Biochemist: The target is the TfoX N-terminal domain-containing protein from Rhodobacterales, possibly just one domain of it, and the binder is a 65-residue minibinder.

Target: MATDPGFLEFAHDLFAPLGPITTKRLFGGTGLYVGDAMFAAIINDIIYMKADGALIDAYQGEGSEPFSYGSKTGTRVIPGLTSLPEAALDDPEEALTWARKSLICAEETAARKRAKAR

Starting binder: DEDEDRQYDEAQNELDEFLDEADRRGLSKGEIRRYFEELKRRVSNRFSREVLDMLDEEFDSIDDQ

A model of the two together, with the target as the first chain:
């Protein structure tokens, strides 16, 4: 199975206060959306959070690491998808604090996509 | 469904081959973005709307800084 159903349910419950969450396939895993904004993804049973600029540095300061995968030309690193800190997995209020920041980044990306498509 | 799974795999391969070629040629970000739009047009008849949207989202994630 691409994403463990129990882990998906855990992540859904963790982030439920953000609003209605929908899912779509992404990177061989599952993207998590509020509206059309992908704020997180579950890949290989790791929760990755959307981030840019200073938010990437803030995540890194808490031990977060970027998603990466292998291609024929080497390893591709995606700094804008960075793991949820392990401390936040046991602290729902901390997880939501991170998730609200990630959602802002995701909403900015979604807004750019909507403007481009018009 | 089995056809959508096949389309997803094919779209992933198209994106990976595109990015590998872009790396090999040393393309700028502007060139990559332009050629990605051309890729989407070229493959639009092969993939469902959902698969094309996934392809676009995956490219944006890779291209985003």
């Amino acid at each position: 199975m691409a994403t463990d159903p129990g882990f998906l349910e855990f992540a859904h419950d963790l982030f439920a206060p953000l609003g209605p969450i929908t899912t779509k396939r992404l990177f061989g895993g599952t993207g998590l959306y509020v509206g059309d904004a992908m704020f997180a993804a579950i890949i290989n049973d790791i929760i990755y959070m959307k981030a840019d600029g200073a938010l990437i540095d803030a995540y890194q300061g808490e031990g977060s690491e970027p998603f990466s995968y292998g291609s024929k030309t080497g390893t591709r690193v995606i700094p804008g998808l960075t793991s949820l800190p392990e401390a936040a997995l046991d602290d729902p209020e901390e997880a939501l604090t991170w998730a609200r920041k990630s959602l802002i980044c995701a909403e900015e990306t979604a807004a750019r996509k909507r403007a481009k498509a018009r | 469904d089995e056809d959508e799974d096949r389309q997803y795999d094919e779209a992933q391969n198209e994106l990976d081959e595109f990015l590998d070629e872009a790396d090999r040629r040393g393309l700028s970000k502007g060139e990559i973005r332009r050629y990605f739009e051309e890729l989407k047009r070229r493959v639009s008849n092969r993939f469902s709307r959902e698969v094309l949207d996934m392809l676009d989202e995956e490219f944006d994630s890779i291209d985003d800084q």

What is the site like?

Structural biologist: It combines greasy side chains, including Leu26, Phe27, Met38 and Leu81, with basic ones such as Arg25, Lys50, Arg76 and Lys113. The binder meets it mainly through helices 1 and 3. All structures and binding changes here are computed, with no measurement to confirm them.

Biochemist: We begin with Glu57→Tyr in helix 3. The glutamate rests against target Leu26 and Met38 and forms a salt bridge with Lys113. What does the mutation do to predicted binding?

Structural biologist: Predicted binding becomes far weaker, so the starting binder remains the working design. Tyr57 cannot be placed reliably, but losing the charge and adding a bulky ring are plausible causes.

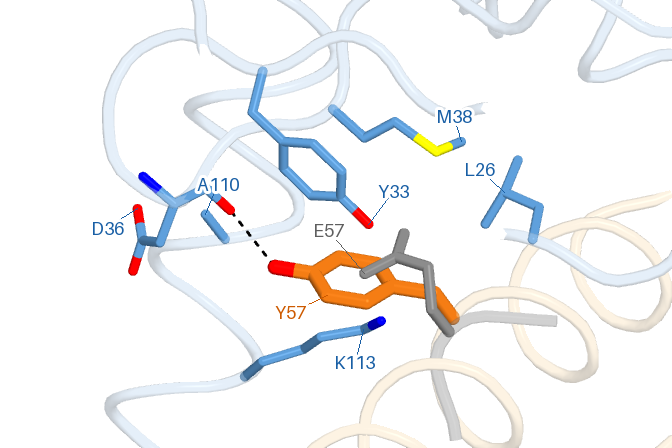
Glu57→Tyr near target Leu26, Met38 and Lys113, with the old side chain gray, the new one orange and target residues blue. Here and below, any dashes link polar atoms that lie close in one sampled model; the discussion ignores those that don't recur across predictions.

Biochemist: In the binder's tail, Asp64 pairs with target Lys50 and Arg112. Would you expect Asp64→Pro to bind less well?

Structural biologist: No, I would expect better binding, and we keep it. Pro64 lies against target Asp52, Pro79 and Gly80, while binder Asp16 gains a salt bridge to target Arg76. Proline may stiffen the tail and remove a negative charge near target Asp52.

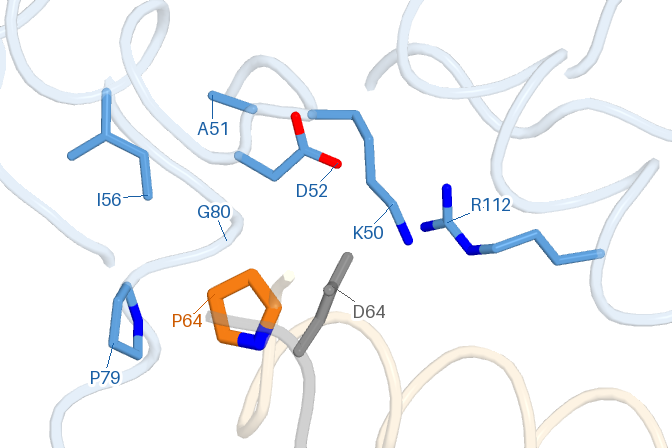
Asp64→Pro with target Lys50, Asp52, Pro79, Gly80 and Arg112.

Biochemist: Its neighbor Gln65 only grazes target Asp52 and Gly53. Is Gln65→Tyr predicted to make the binder less sticky?

Structural biologist: Yes, less sticky in the prediction, so it is dropped. The ring finds no lasting partner, and binder Ile62 and Pro64 lose target Phe27 and Pro79, respectively. It may unsettle the tail.

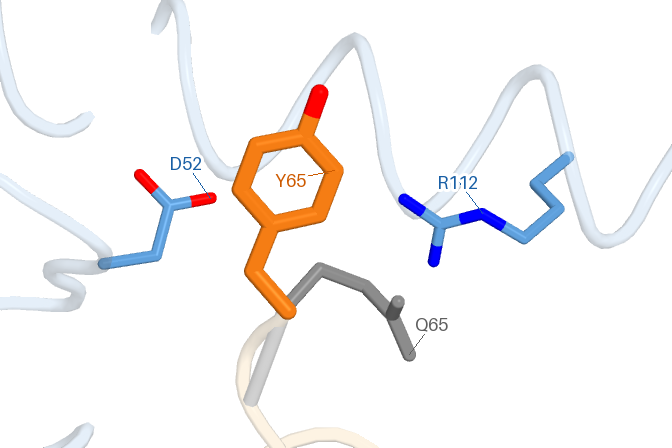
Gln65→Tyr with target Asp52 and Arg112.

Biochemist: Asp20 in helix 1 touches target Thr73 and forms a salt bridge with Arg76. Which way does computed affinity move with Asp20→Gln?

Structural biologist: Downward, as modelled, so Asp20 stays. Glutamine still touches target Thr73, but a neutral amide cannot form the salt bridge, which probably accounts for the loss.

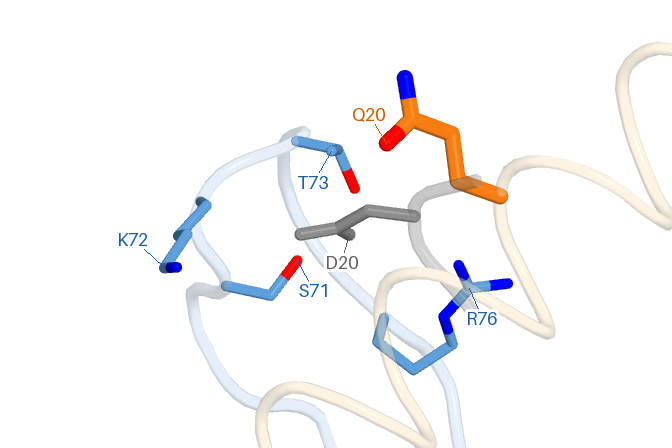
Asp20→Gln with target Thr73 and Arg76.

Biochemist: Asp56 in helix 3 now just brushes target Lys113. Briefly, how does Asp56→Ser change modelled binding?

Structural biologist: It erodes predicted binding and is discarded. Serine brushes the same lysine, and binder Ile62 loses target Phe27. Perhaps the negative charge helps even at a distance.

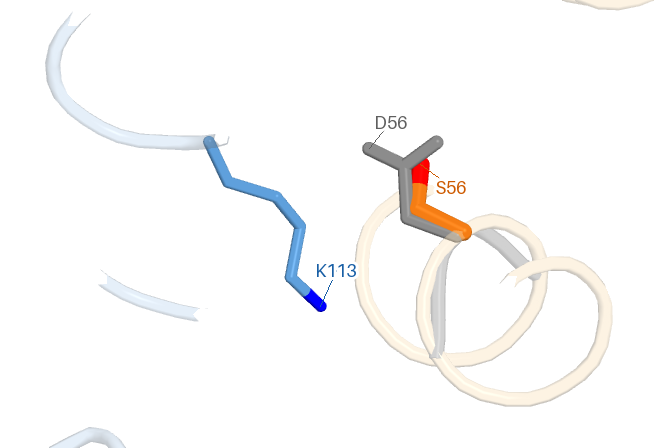
Asp56→Ser with target Lys113.

Biochemist: Glu57 now pairs with target Lys50 and Lys113 while lying against Leu26 and Met38. What follows from Glu57→Asn?

Structural biologist: Computed binding becomes much weaker, so glutamate stays. The binder shifts on the target, and Asn57 has only glancing contacts, with no salt bridges. Taken with tyrosine, this suggests the position needs glutamate's charge and reach.

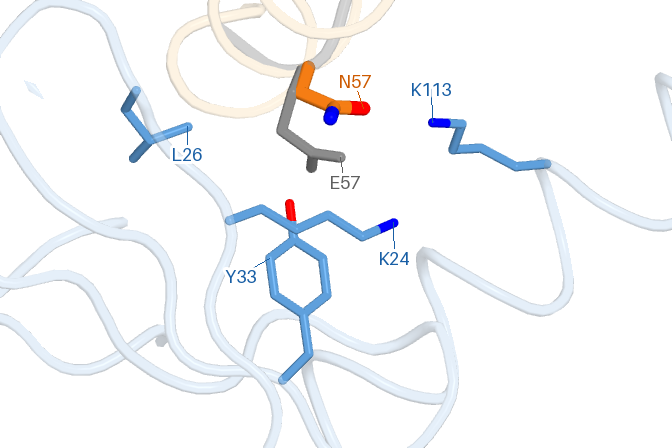
Glu57→Asn with target Leu26, Tyr33 and Lys113, the earlier binder superimposed on the variant.

Biochemist: Arg24 in helix 1 makes only slight contact with target Thr73. Is the Arg24→Met variant predicted to bind less well than the working design?

Structural biologist: Yes, it is predicted to bind less well, so we leave it out. Methionine is just as marginal, while binder Glu57 and Glu58 lose target Leu26. The local contacts don't explain the result.

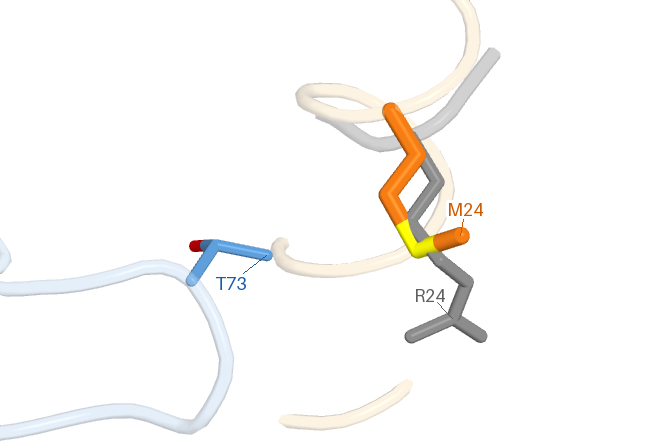
Arg24→Met with target Thr73.

Biochemist: Glu58 in helix 3 lies against target Leu26 and Phe27 and hydrogen-bonds to the Phe27 backbone. Is Glu58→Leu expected to be less sticky?

Structural biologist: No, it is predicted to be about equally sticky, and the working design stands. Leucine gives up the hydrogen bond but meets target Phe27 and Ile78, so greasy contact may offset the polar loss.

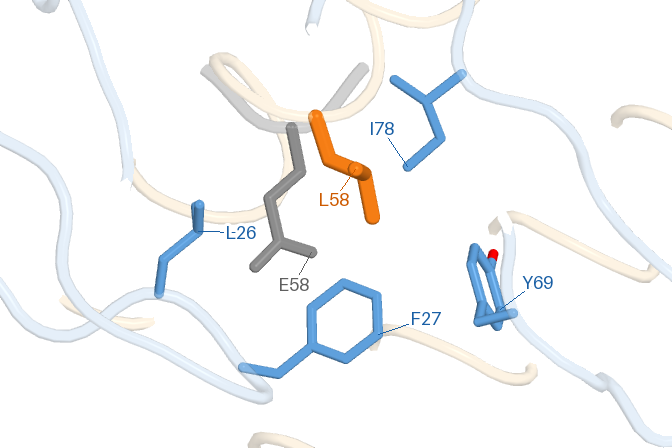
Glu58→Leu with target Leu26, Phe27 and Ile78.

Biochemist: And where does modelled affinity go if that same glutamate, beside target Leu26 and Phe27, undergoes Glu58→Phe?

Structural biologist: Predicted affinity stays roughly put, so Glu58 remains. The ring spreads across target Leu26, Phe27, Phe67, Tyr69 and Ile78, but the hydrogen bond goes and binder Ile62 loses target Phe27. It looks like another even trade.

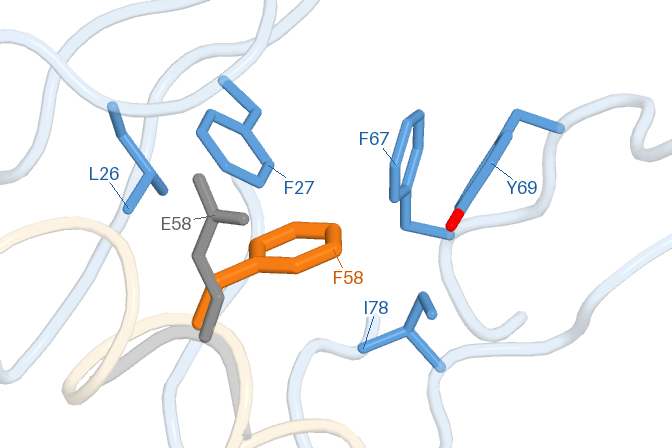
Glu58→Phe with target Leu26, Phe27, Phe67, Tyr69 and Ile78.

Biochemist: Ser61 in helix 3 touches target Leu81 and makes a backbone-to-backbone hydrogen bond with Gly80. What does Ser61→Leu do?

Structural biologist: It boosts predicted binding and joins the working design. Leucine nestles among target Phe27, Met38, Lys50 and Leu81, and binder Glu57 gains a hydrogen bond to target Tyr33. It probably fills a greasy hollow too large for serine, outweighing the contacts that binder Asp16 loses.

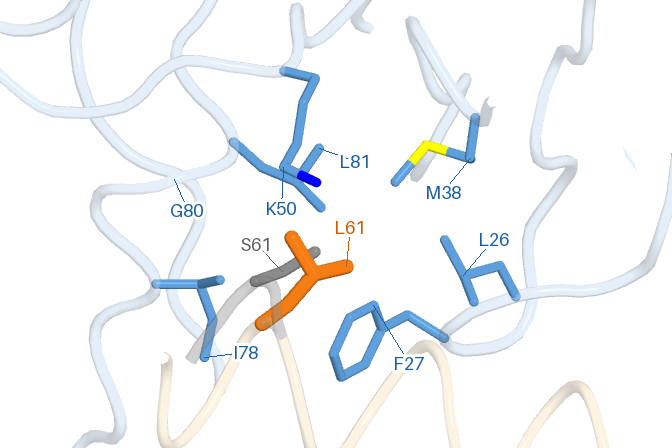
Ser61→Leu with target Phe27, Met38, Lys50 and Leu81.

Biochemist: Tyr8 in helix 1 leans on target Arg25. What is the consequence of Tyr8→Arg?

Structural biologist: Modelled binding becomes far weaker, so Tyr8 stays. The mutation puts a positive charge beside target Arg25, which also loses its salt bridge with binder Asp9. Repulsion probably replaces a favorable contact between ring and arginine.

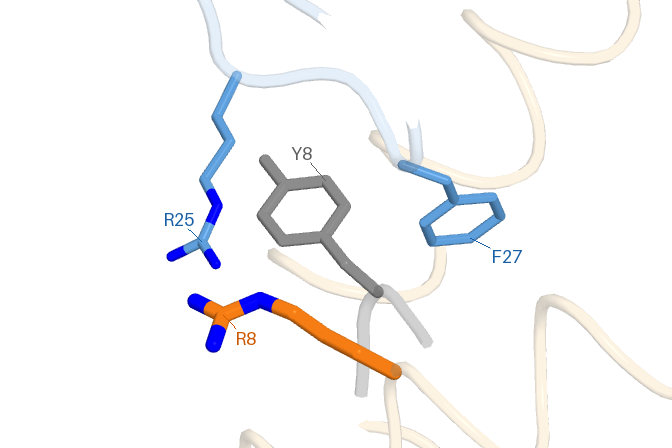
Tyr8→Arg with target Arg25 and Phe27.

Biochemist: Glu58 still touches target Leu26 and Phe27 and bonds to the latter's backbone. Would you expect Glu58→Met to bind less well?

Structural biologist: Yes, predicted binding is weaker, and the mutation is not kept. Methionine touches both residues but loses the hydrogen bond. Unlike leucine and phenylalanine here, it does not engage target Ile78, so it may lack their compensation.

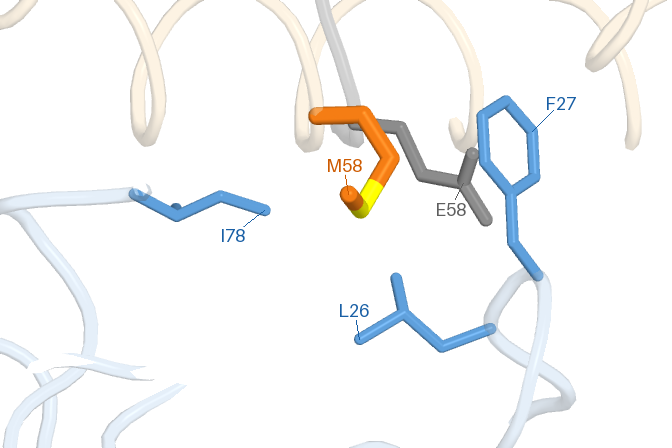
Glu58→Met with target Leu26, Phe27 and Ile78.

Biochemist: Leu61 sits among target Phe27, Met38, Lys50 and Leu81. Does Leu61→His reduce predicted stickiness?

Structural biologist: Yes, sharply in the prediction, so leucine stays. Histidine keeps the other neighbors and makes a backbone hydrogen bond with target Gly80, but loses Phe27. A polar ring seems ill suited to this hollow.

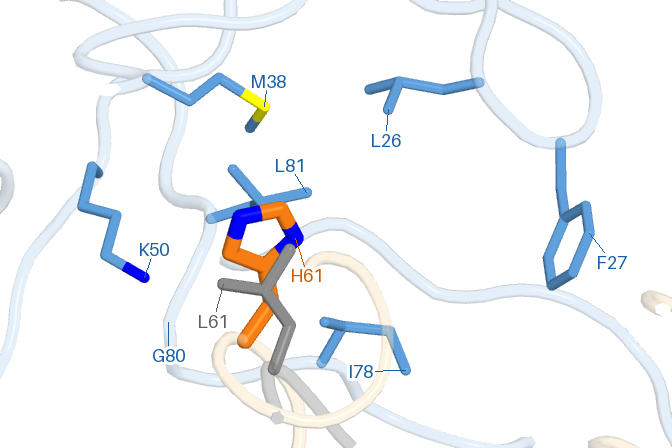
Leu61→His with target Phe27, Met38, Lys50, Gly80 and Leu81.

Biochemist: With the same leucine in the same hollow, which direction does Leu61→Ile take predicted affinity?

Structural biologist: Essentially nowhere, as computed, and Leu61 is retained. Isoleucine still meets target Phe27, Met38 and Leu81, though not Lys50. Similar size and greasiness appear to be enough.

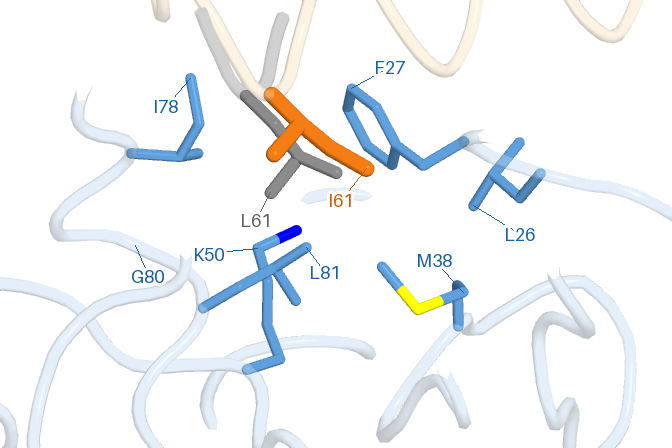
Leu61→Ile with target Phe27, Met38, Lys50 and Leu81.

Biochemist: Gln12 in helix 1 skims target Phe27 and Gly28. How does Gln12→Met affect computed binding?

Structural biologist: It severely erodes predicted binding and is dropped. Methionine settles against target Phe27, while binder Glu57 loses its hydrogen bond to target Tyr33. Those changes hardly explain so large a decline.

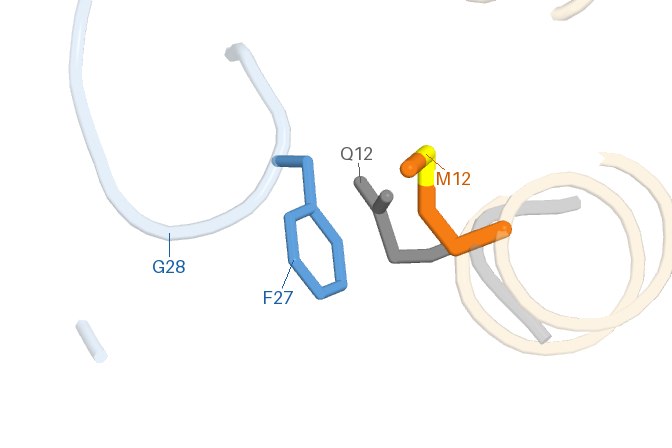
Gln12→Met with target Phe27 and Gly28.

Biochemist: Starting again from that glutamine, lightly touching target Phe27 and Gly28, what does Gln12→Asp do to modelled binding?

Structural biologist: Predicted binding becomes stronger, and the mutation is carried forward. Asp12 forms a salt bridge with target Arg25. This position apparently gains from complementing a charge, which neither glutamine nor methionine can do.

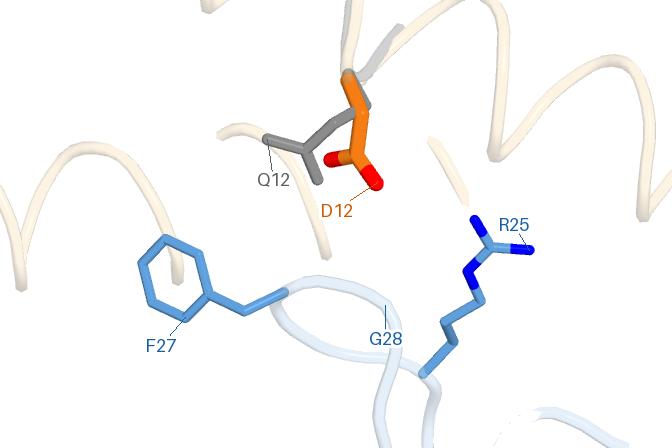
Gln12→Asp with target Arg25, Phe27 and Gly28.

Biochemist: Gln7 in helix 1 has no consistent partner on the target. Would you expect the Gln7→Ala variant to bind less well?

Structural biologist: No, comparable binding is predicted, so the working design is unchanged. Alanine also stays clear of the target, which probably explains the indifference.

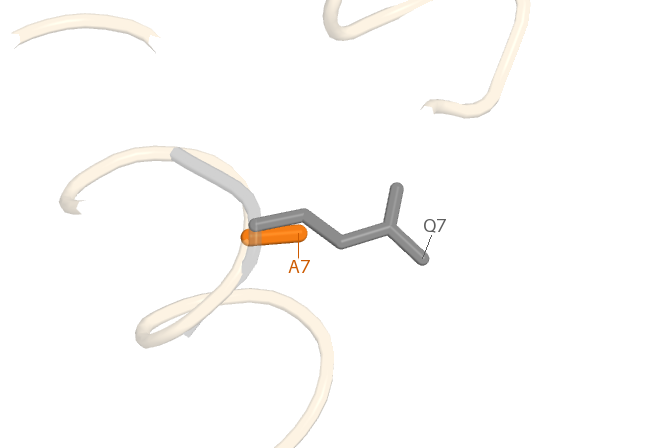
Gln7→Ala, with no target residue near enough to draw.

Biochemist: Now with Asp12 present, Glu58 keeps its contacts with target Leu26 and Phe27, hydrogen bond included. Is Glu58→Met predicted to be less sticky in this setting?

Structural biologist: Yes, much less sticky by prediction, so Glu58 stays. Methionine again touches both residues without the hydrogen bond. Binder Asp12 and Met54 also lose target Arg25, although binder Asp5 picks it up. Undoing the Asp12 salt bridge may add to the cost.

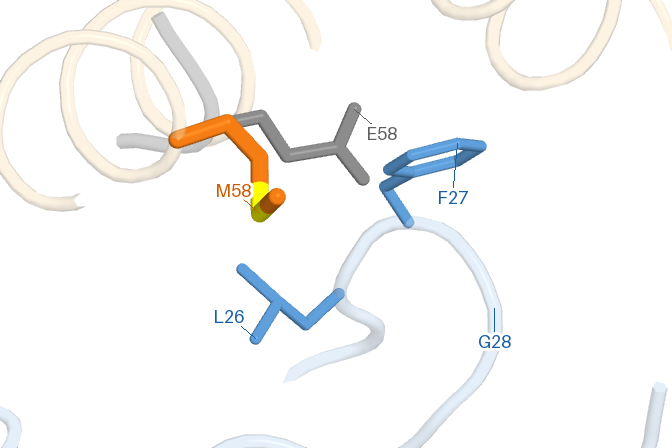
Glu58→Met with target Leu26, Phe27 and Gly28.

Biochemist: Leu61 is still surrounded by target Phe27, Met38, Lys50 and Leu81. Which way does computed affinity move with Leu61→Tyr?

Structural biologist: Steeply downward in the model, and we keep leucine. Tyrosine touches target Met38 and Lys50 but loses Phe27 and Leu81, and the Asp12 salt bridge to target Arg25 disappears. Like histidine, it probably has the wrong shape and too much polarity for the hollow.

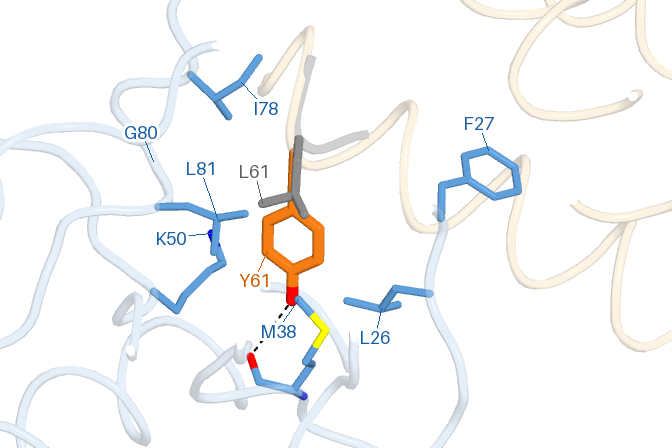
Leu61→Tyr with target Phe27, Met38, Lys50 and Leu81.

Biochemist: So which design comes out best?

Structural biologist: The one carrying Gln12→Asp, Ser61→Leu and Asp64→Pro. It is predicted to bind far better than the starting binder, with a confidently modelled interface.

Final binder: DEDEDRQYDEADNELDEFLDEADRRGLSKGEIRRYFEELKRRVSNRFSREVLDMLDEEFDLIDPQ

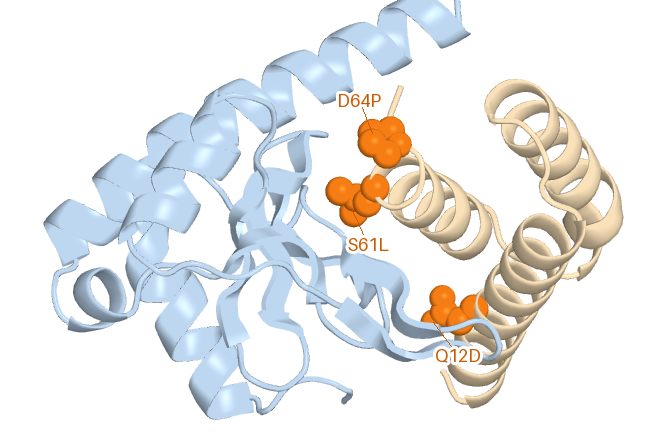
The whole final complex, with the target pale blue, the binder pale orange and side chains that differ from the start as orange spheres.

Biochemist: What does this target want from a binder?

Structural biologist: The predictions favor acidic side chains facing its basic residues. Binder Asp9 and Asp12 pair with target Arg25, which also rests against binder Tyr8. Binder Asp20 and Asp23 pair with target Arg76, and binder Glu57 and Asp60 with target Lys113.

They also favor a branched aliphatic residue, leucine or isoleucine, at binder position 61, against target Phe27, Met38 and Leu81. Position 58 suits glutamate bonded to the target's Phe27 backbone, with leucine and phenylalanine roughly equal when tried. Proline is favored at 64, although its target contacts do not persist in the final model.

They argue against removing the acids at binder positions 20, 56 and 57, placing a positive charge beside target Arg25, putting polar rings at 61 or tyrosine at 65, and using methionine at 12, 24 or 58. An extra greasy contact does not by itself improve predicted binding.